Mutations in a nanobody designed against Arabidopsis WDR55

The target was WD repeat-containing protein 55 (WDR55) from Arabidopsis thaliana. The site comprised strands and loops bearing aromatic, polar and charged side chains, many of them acidic.

Target sequence: MEIDLGANAFGIDFHPSTNLVAAGLIDGHLHLYRYDSDSSLVRERKVRAHKESCRAVRFIDDGQRIVTASADCSILATDVETGAQVAHLENAHEDAVNTLINVTETTIASGDDKGCVKIWDTRQRSCSHEFNAHEDYISGMTFASDSMKLVVTSGDGTLSVCNLRTSKVQSQSEFSEDELLSVVIMKNGRKVICGTQNGTLLLYSWGFFKDCSDRFVDLAPNSVDALLKLDEDRLITGCDNGIISLVGILPNRIIQPIGSHDYPIEDLALSHDKKFLGSTAHDSMLKLWNLEEILEGSNVNSGNASGAAEDSDSDNDGMDLDNDPSKSSKGSKRKTKSKANTLNATNNFFADL

Starting nanobody (VHH) sequence: DVQLVESGGGLVQPGGSLRLSCAASGFTFKRYYVGWFRQAPGKEREFIGAISYSGGSTYYAVSEKGRFTISRDNSKNTLYLQMNSLRPEDTAVYYCAAQKRYFSGYTYEYDYWGQGTLVTVSS

The two are predicted to dock like this:
Amino acid sequence: MEIDLGANAFGIDFHPSTNLVAAGLIDGHLHLYRYDSDSSLVRERKVRAHKESCRAVRFIDDGQRIVTASADCSILATDVETGAQVAHLENAHEDAVNTLINVTETTIASGDDKGCVKIWDTRQRSCSHEFNAHEDYISGMTFASDSMKLVVTSGDGTLSVCNLRTSKVQSQSEFSEDELLSVVIMKNGRKVICGTQNGTLLLYSWGFFKDCSDRFVDLAPNSVDALLKLDEDRLITGCDNGIISLVGILPNRIIQPIGSHDYPIEDLALSHDKKFLGSTAHDSMLKLWNLEEILEGSNVNSGNASGAAEDSDSDNDGMDLDNDPSKSSKGSKRKTKSKANTLNATNNFFADL
Amino acid sequence: DVQLVESGGGLVQPGGSLRLSCAASGFTFKRYYVGWFRQAPGKEREFIGAISYSGGSTYYAVSEKGRFTISRDNSKNTLYLQMNSLRPEDTAVYYCAAQKRYFSGYTYEYDYWGQGTLVTVSS
């Protein structure tokens, strides 16, 4: 299902427990859409959040608020139910703010065009940490909650690891010979995967960040602007050729296409129940892809028995791990985004010592 | 100093072809999206198309589909625009532009601009 936003969207995020999706647009607007299983996608709200492009969006406070970041250097919090501004940090950064992620229930991280990373307490509306490890724009961030470490990628071609407990940059990689554009943690915290401008995925082993341990070069020579973890063995890539793919990691392979836009992919996100993949691109489109239907076809091997993904049935042979949002140990196939974050917290086994 | 310098403009008859070049210096060309715009007399600057870092993706304004081809040579720091089947309404000043992070048809998202080269299509 899809909708024309009327302008290009940069950021997308799903509500942690309901069927809402937020998009931040190049014209500074914040859009809020309601979707359902009937393939209905309806704009519920439009907010003039910023005067310049809205480059990132995240739900906070169990989905009661939306935080947006902008090229105007500001960060804004908007109430989901009323659309009213509840906080405005007019000079949050000295430069355009490109990225936001959730860190804990009460903290978010932001990264700007010049390599500054800040950690914000959402209740006090104050900056608790600042990291200046990078010499070019922040492109991606991901958080290892059990070790309290933020993994940051930059257009300067390096990855850094910022320790929130010590307030120090703990590690920084060597120059990778290309810009790093996107990042995810996989393999139960053992691997960090980076997308690059030339289409290579760089695989880093946790704790050994000086140089990558493996490279996946079989993707097309198109920048990997978006990475999204599906489970501990598979990720979703969004590239500047508009192609969205399911990719396996160790063994490294392209599993199948998921969808496409006619223009570069800008952002990807999963719905709270993992039924839908949301994508934005430089075509003014928001697209929701029904992953259950798409991946049901991909599980057709020798039997074609059910068409359901084996992971969705997830009574794996005593490997019903709570660190994979698609593999609930409670027998429930659904997880909220907040519970998925909690699961990551329990897998601190591979934390840097 | 950052410079983008367009060349290859001039007078051409309707139905003719022309190849524009844009030479870049003073920045790391291969790390930029680069694109072409044009401005006819009395009109606003119009997006023609853009090309990704590696040249793997090209994006054209709908109105220019099929007649114009954008390419780049990162070893020469040069952007190209091949224009075929030219019409009098293609008469404009043609600009190249660069921006670092994403494709856009919005002029305010571009960091660097050339001075332009005039293309005149008339008999």

All structures and outcomes were computed, and none was measured experimentally. Residues are numbered sequentially along each chain, not by an antibody scheme, and belong to the nanobody unless labelled as target residues. Each round was compared with the parent sequence, the best design up to that point.

Round 1 introduced K30S in CDR1 and Y102F in CDR3 into the starting design, which had no reliable pose from which to read contacts. Predicted affinity was far higher, and the variant became the parent sequence. F102 lay against target Y263, P264 and H282, with a backbone hydrogen bond to the histidine, while S30 made no lasting contact. This aromatic packing may have settled the loop, although neither mutation was tested alone.

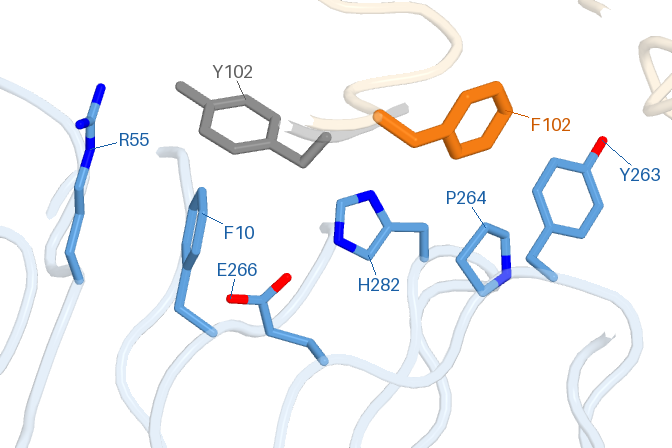
Y102F, with the old side chain in gray, the new one in orange, and target residues including Y263, P264 and H282 in blue. Each close-up shows one of several predicted models, with close polar atoms joined by dashes; the discussion ignores those that don't recur across predictions.

Round 2 combined S52T in CDR2 with F102Y and S104I in CDR3. S52 had grazed target N222 and D240, F102 had occupied the patch around target P264, and S104 had contacted target N8 and Y263. Predicted affinity was essentially unchanged, so the parent sequence stayed. In a shifted pose, T52 met target D240, Y102 moved to target F10 and R55, and I104 brushed target H282, suggesting an even exchange of contacts.

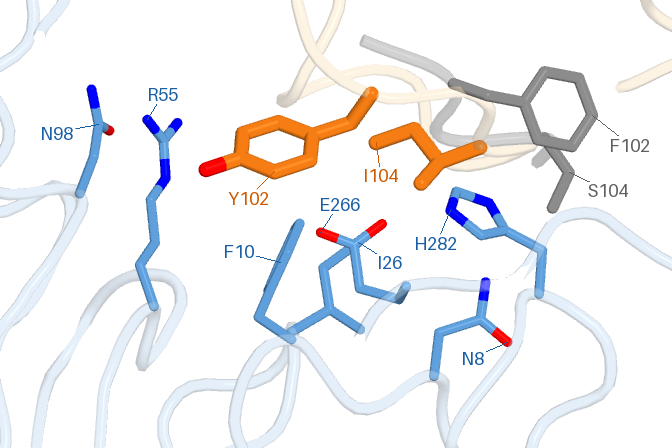
F102Y and S104I, shown with target N8, F10, R55 and H282.

Round 3 tested F102Y, S104L and T107P in CDR3. F102 and S104 had both rested on target Y263, whereas T107 had no persistent partner. The variant had far lower predicted affinity and was dropped. It could not be placed reliably on the target, leaving no contacts to explain the loss.

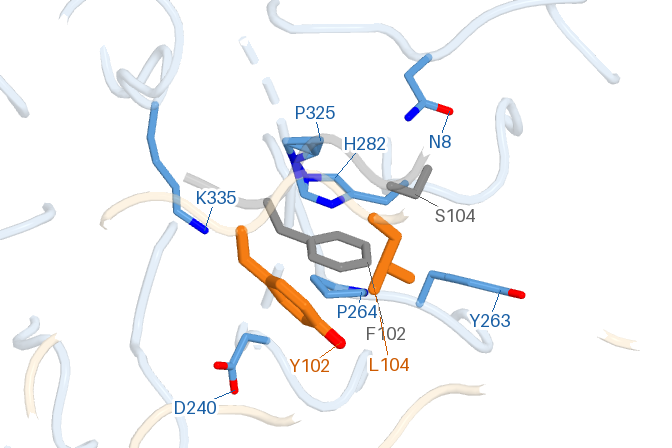
F102Y and S104L, shown with target N8, Y263, P264 and H282.

Round 4 made Q99Y and K100R in CDR3. Q99 had lacked a steady contact, and K100 had formed salt bridges with target D136 and E179. Predicted affinity rose, and both mutations were kept. R100 preserved those bridges, Y99 found no regular partner, and F102 shifted to target F10. Arginine's broad guanidinium group may span the carboxylates better than lysine, but an indirect effect of Y99 was also possible.

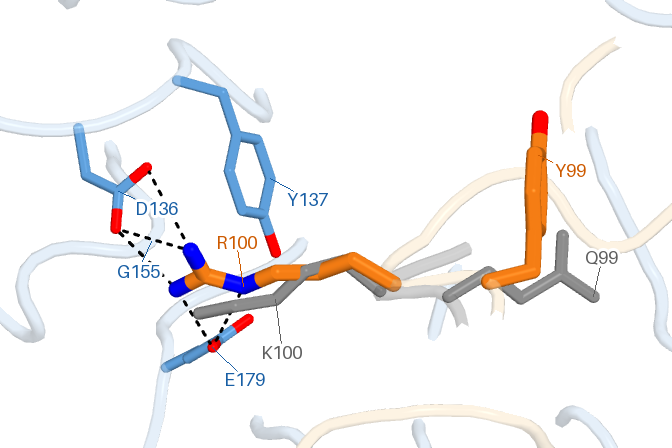
K100R and Q99Y, shown with target D136, Y137, G155 and E179.

Round 5 brought together F102Y, S104I and E109Y in CDR3. F102 had touched target F10 and E266, and S104 had skimmed target N8, I26 and H282. E109 had contacted target I26 and S53 and formed a salt bridge with target R55. With higher predicted affinity, this variant became the parent sequence. Y102 lay against target F10 and R55 and hydrogen-bonded to target R55, N98 and D113. I104 covered target Y263, Y109 met target I26, and F103 settled against target N8, F10 and I26. The added packing and hydrogen bonds plausibly outweighed the lost salt bridge.

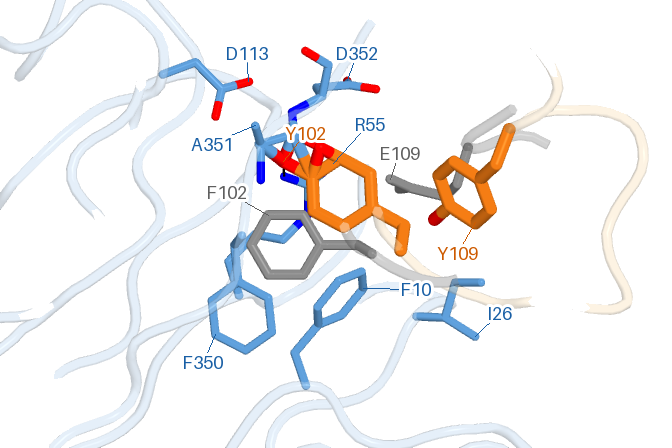
F102Y and E109Y, shown with target F10, I26, R55 and D113.

Round 6 tested S54T in CDR2, where serine had hydrogen-bonded to the backbone of target P221. Predicted affinity held level, and the mutation was not retained. Threonine kept the bond and added packing against target N198, perhaps offset by loss of the R31 salt bridge to target E179 and the Y59 contact with target Y263.

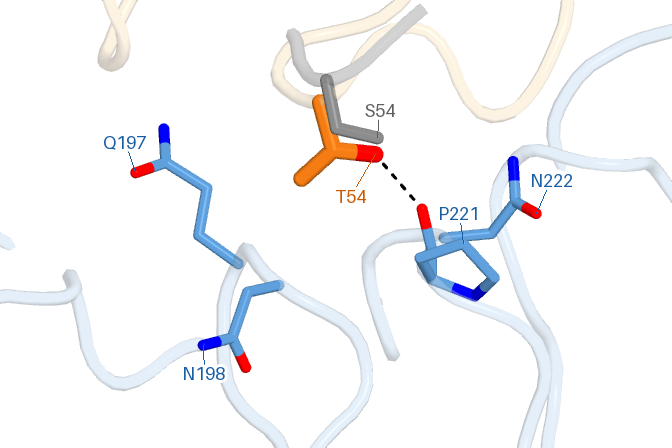
S54T, shown with target Q197, N198, P221 and N222.

In round 7, Y102L replaced the tyrosine that had hydrogen-bonded to target R55, N98 and D113. Predicted affinity was lower, so tyrosine stayed. Leucine still reached target F10 and R55, but its side chain could not form hydrogen bonds. As the pose moved, R100 and R101 lost salt bridges to target E179 and D113, respectively. Hydrophobic bulk alone appeared insufficient for this partly polar patch.

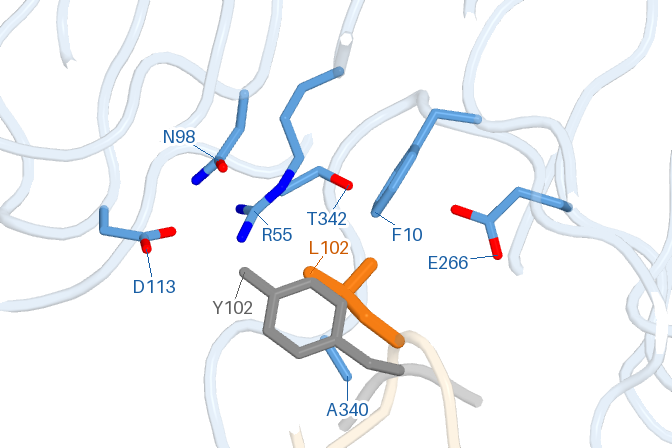
Y102L, shown with target F10, R55, N98 and D113.

Round 8 introduced G35S at a CDR1 position with no regular target contact. Predicted affinity fell sharply, and the parent sequence was retained. S35 also lacked a partner, but the pose changed, separating Y33 from target D240, Y53 from target S223 and S54 from target P221. The effect was probably indirect, through the seating of the loops.

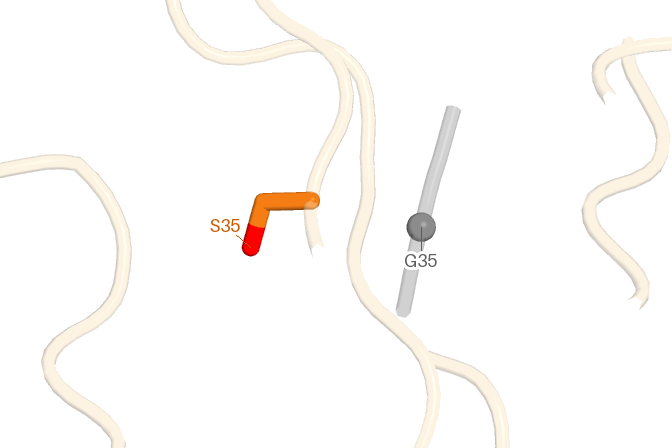
G35S, with no target residue near enough to be drawn.

Round 9 paired S30K in CDR1 with Y53R in CDR2. S30 had made no stable contact, while Y53 had leaned on target Q197 and S223. The pair gave higher predicted affinity and was carried forward. R53 lay against target Q197, which K30 only brushed. Added positive charge may have suited the acidic surroundings, though the contacts themselves offered little explanation.

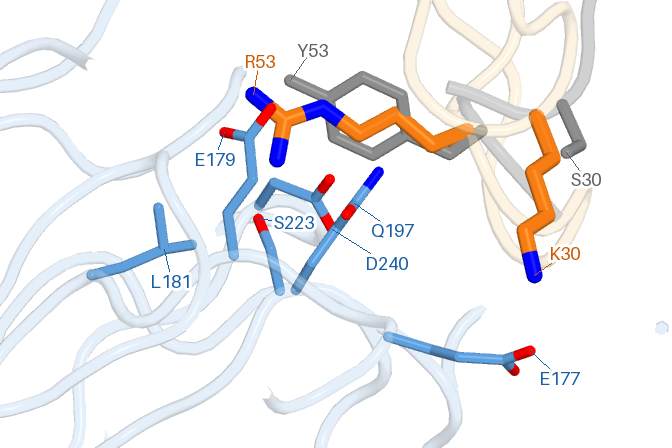
Y53R and S30K, shown with target E177, E179, Q197, S223 and D240.

Round 10 combined S52Q in CDR2 with R101D, F103S and Y106L in CDR3. S52 had lightly touched target N222 and D240, and R101 had paired with target D113 and rested on target Y137. F103 had nestled among target N8, F10, I26, E266 and H282, with Y106 also against target I26. Predicted affinity was much lower, and the variant was discarded. No dependable pose emerged. Placing an acid near target D113 and removing the F103 ring were plausible causes, but neither was isolated.

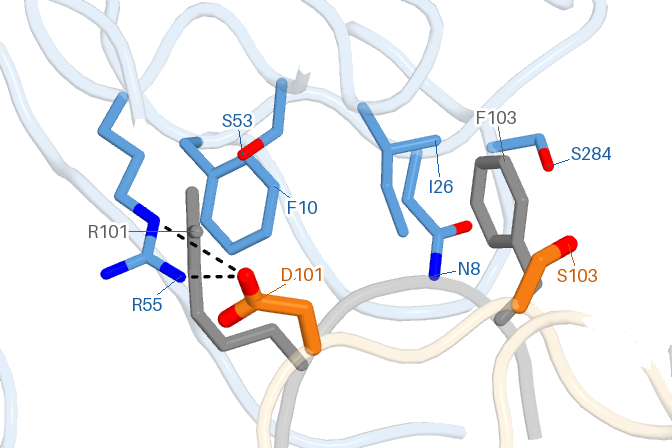
F103S and R101D, with the old binder laid onto the new pose, shown with target N8, F10, I26 and R55.

Round 11 applied G35S, S54T, Y99Q, T107P and Y109E. G35 and T107 had lacked steady partners, S54 had bonded to target P221, Y99 had grazed target H282, and Y109 had rested on target I26. Predicted affinity increased, and the whole set entered the parent sequence. T54 both bonded to and lay against target P221, E109 stayed on target I26, and S35, Q99 and P107 made no lasting contact. The pose shifted, bringing R31 against target Q197 and I104 against target H282. Proline may have stiffened CDR3, but no single mutation could be credited. The earlier cost of G35S was apparently outweighed or dependent on context.

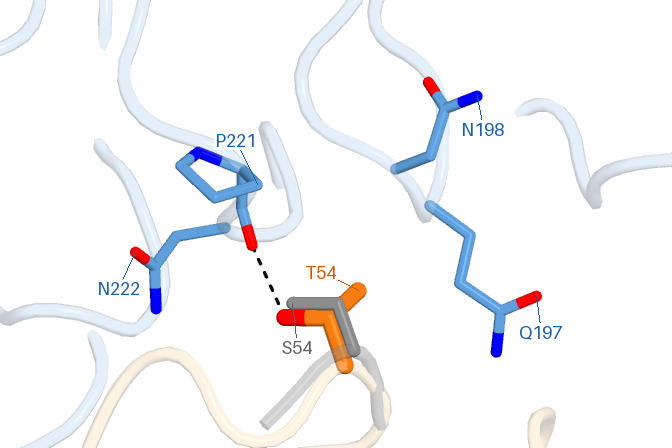
S54T, shown with target Q197, N198, P221 and N222.

Round 12 made K30S, R101Y and Y108S. K30 had brushed target Q197, R101 had formed a salt bridge with target D113, and Y108 in CDR3 had skimmed target I26. A large drop in predicted affinity left the parent sequence in place. Y101 kept contact with target Y137 but lost the bridge, the S30 backbone bonded to target Q197, and S108 had no steady partner. Removing positive charge beside an acidic surface was a likely contributor.

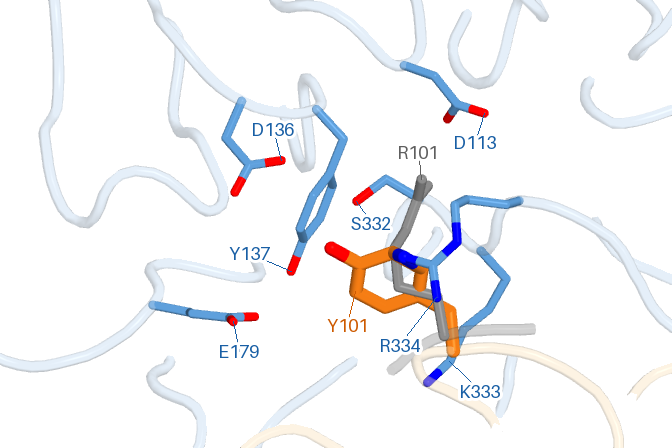
R101Y, shown with target D113, Y137, K333 and R334.

Round 13 tested Y106D in CDR3, where the ring had lain against target N8 and I26. Predicted affinity was about the same, and tyrosine was kept. D106 made no persistent contact, but in the shifted pose R53 gained a salt bridge with target D225, which may have compensated.

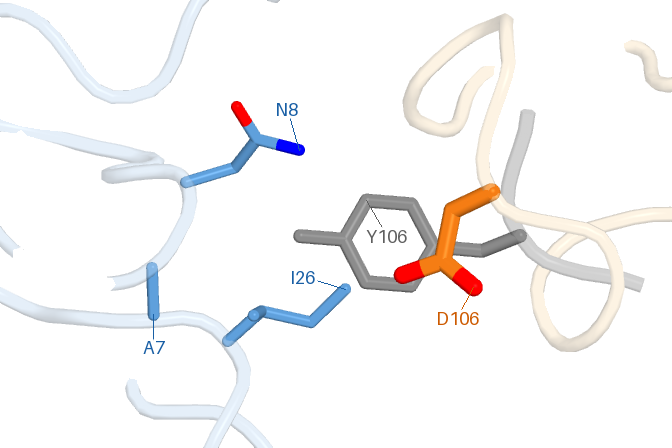
Y106D, shown with target A7, N8 and I26.

Round 14 introduced E109Y alone, replacing a glutamate that had rested on target I26. Predicted affinity was higher, and the mutation was adopted. Y109 touched the same residue, and T54 gained packing against target N198 as the pose adjusted. An aromatic ring probably suited the nonpolar isoleucine better than a carboxylate did.

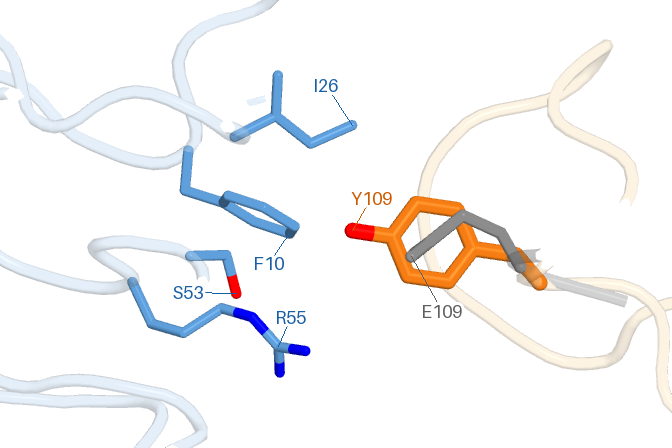
E109Y, shown with target F10, I26, S53 and R55.

The round 14 design was the best overall, with a confidently modelled interface and far higher predicted affinity than the start. Its net mutations were G35S, Y53R, S54T, K100R, S104I, T107P and E109Y.

Final sequence: DVQLVESGGGLVQPGGSLRLSCAASGFTFKRYYVSWFRQAPGKEREFIGAISRTGGSTYYAVSEKGRFTISRDNSKNTLYLQMNSLRPEDTAVYYCAAQRRYFIGYPYYYDYWGQGTLVTVSS

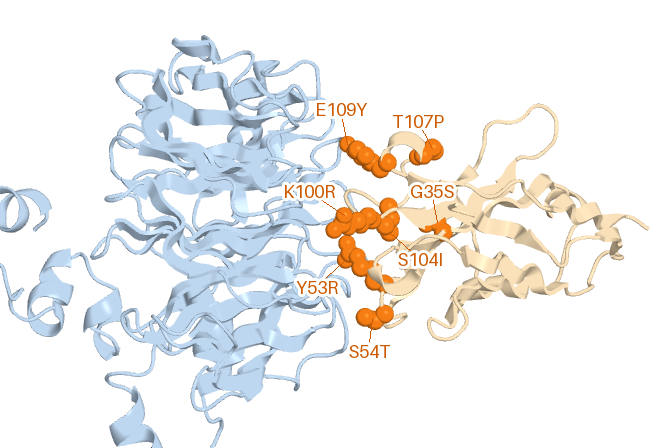
The final complex, with the target in pale blue, the nanobody in pale orange and side chains that differ from the start as orange spheres.

Overall, the predictions favored a CDR3 that combined positive charge with aromatic packing. Arginines at 100 and 101 met target D136, E179 and D113. In the final pose, position 102 suited a tyrosine able to lie against target F10 while hydrogen-bonding to target R55 and D113. F103, I104 and Y109 supplied hydrophobic surface for target F10, I26, Y263 and H282, whereas the ring at 106 appeared dispensable. Basic K30, R31 and R53 lay around target E177 and Q197, a small hydroxyl side chain at 54 bonded to target P221, and Y33 and Y59 engaged target D240. The predictions disfavored leucine at 102 and combinations that removed the charge at 101 or the ring at 103. They also argued for caution at positions such as 35, where a residue could alter the pose without steadily touching the target.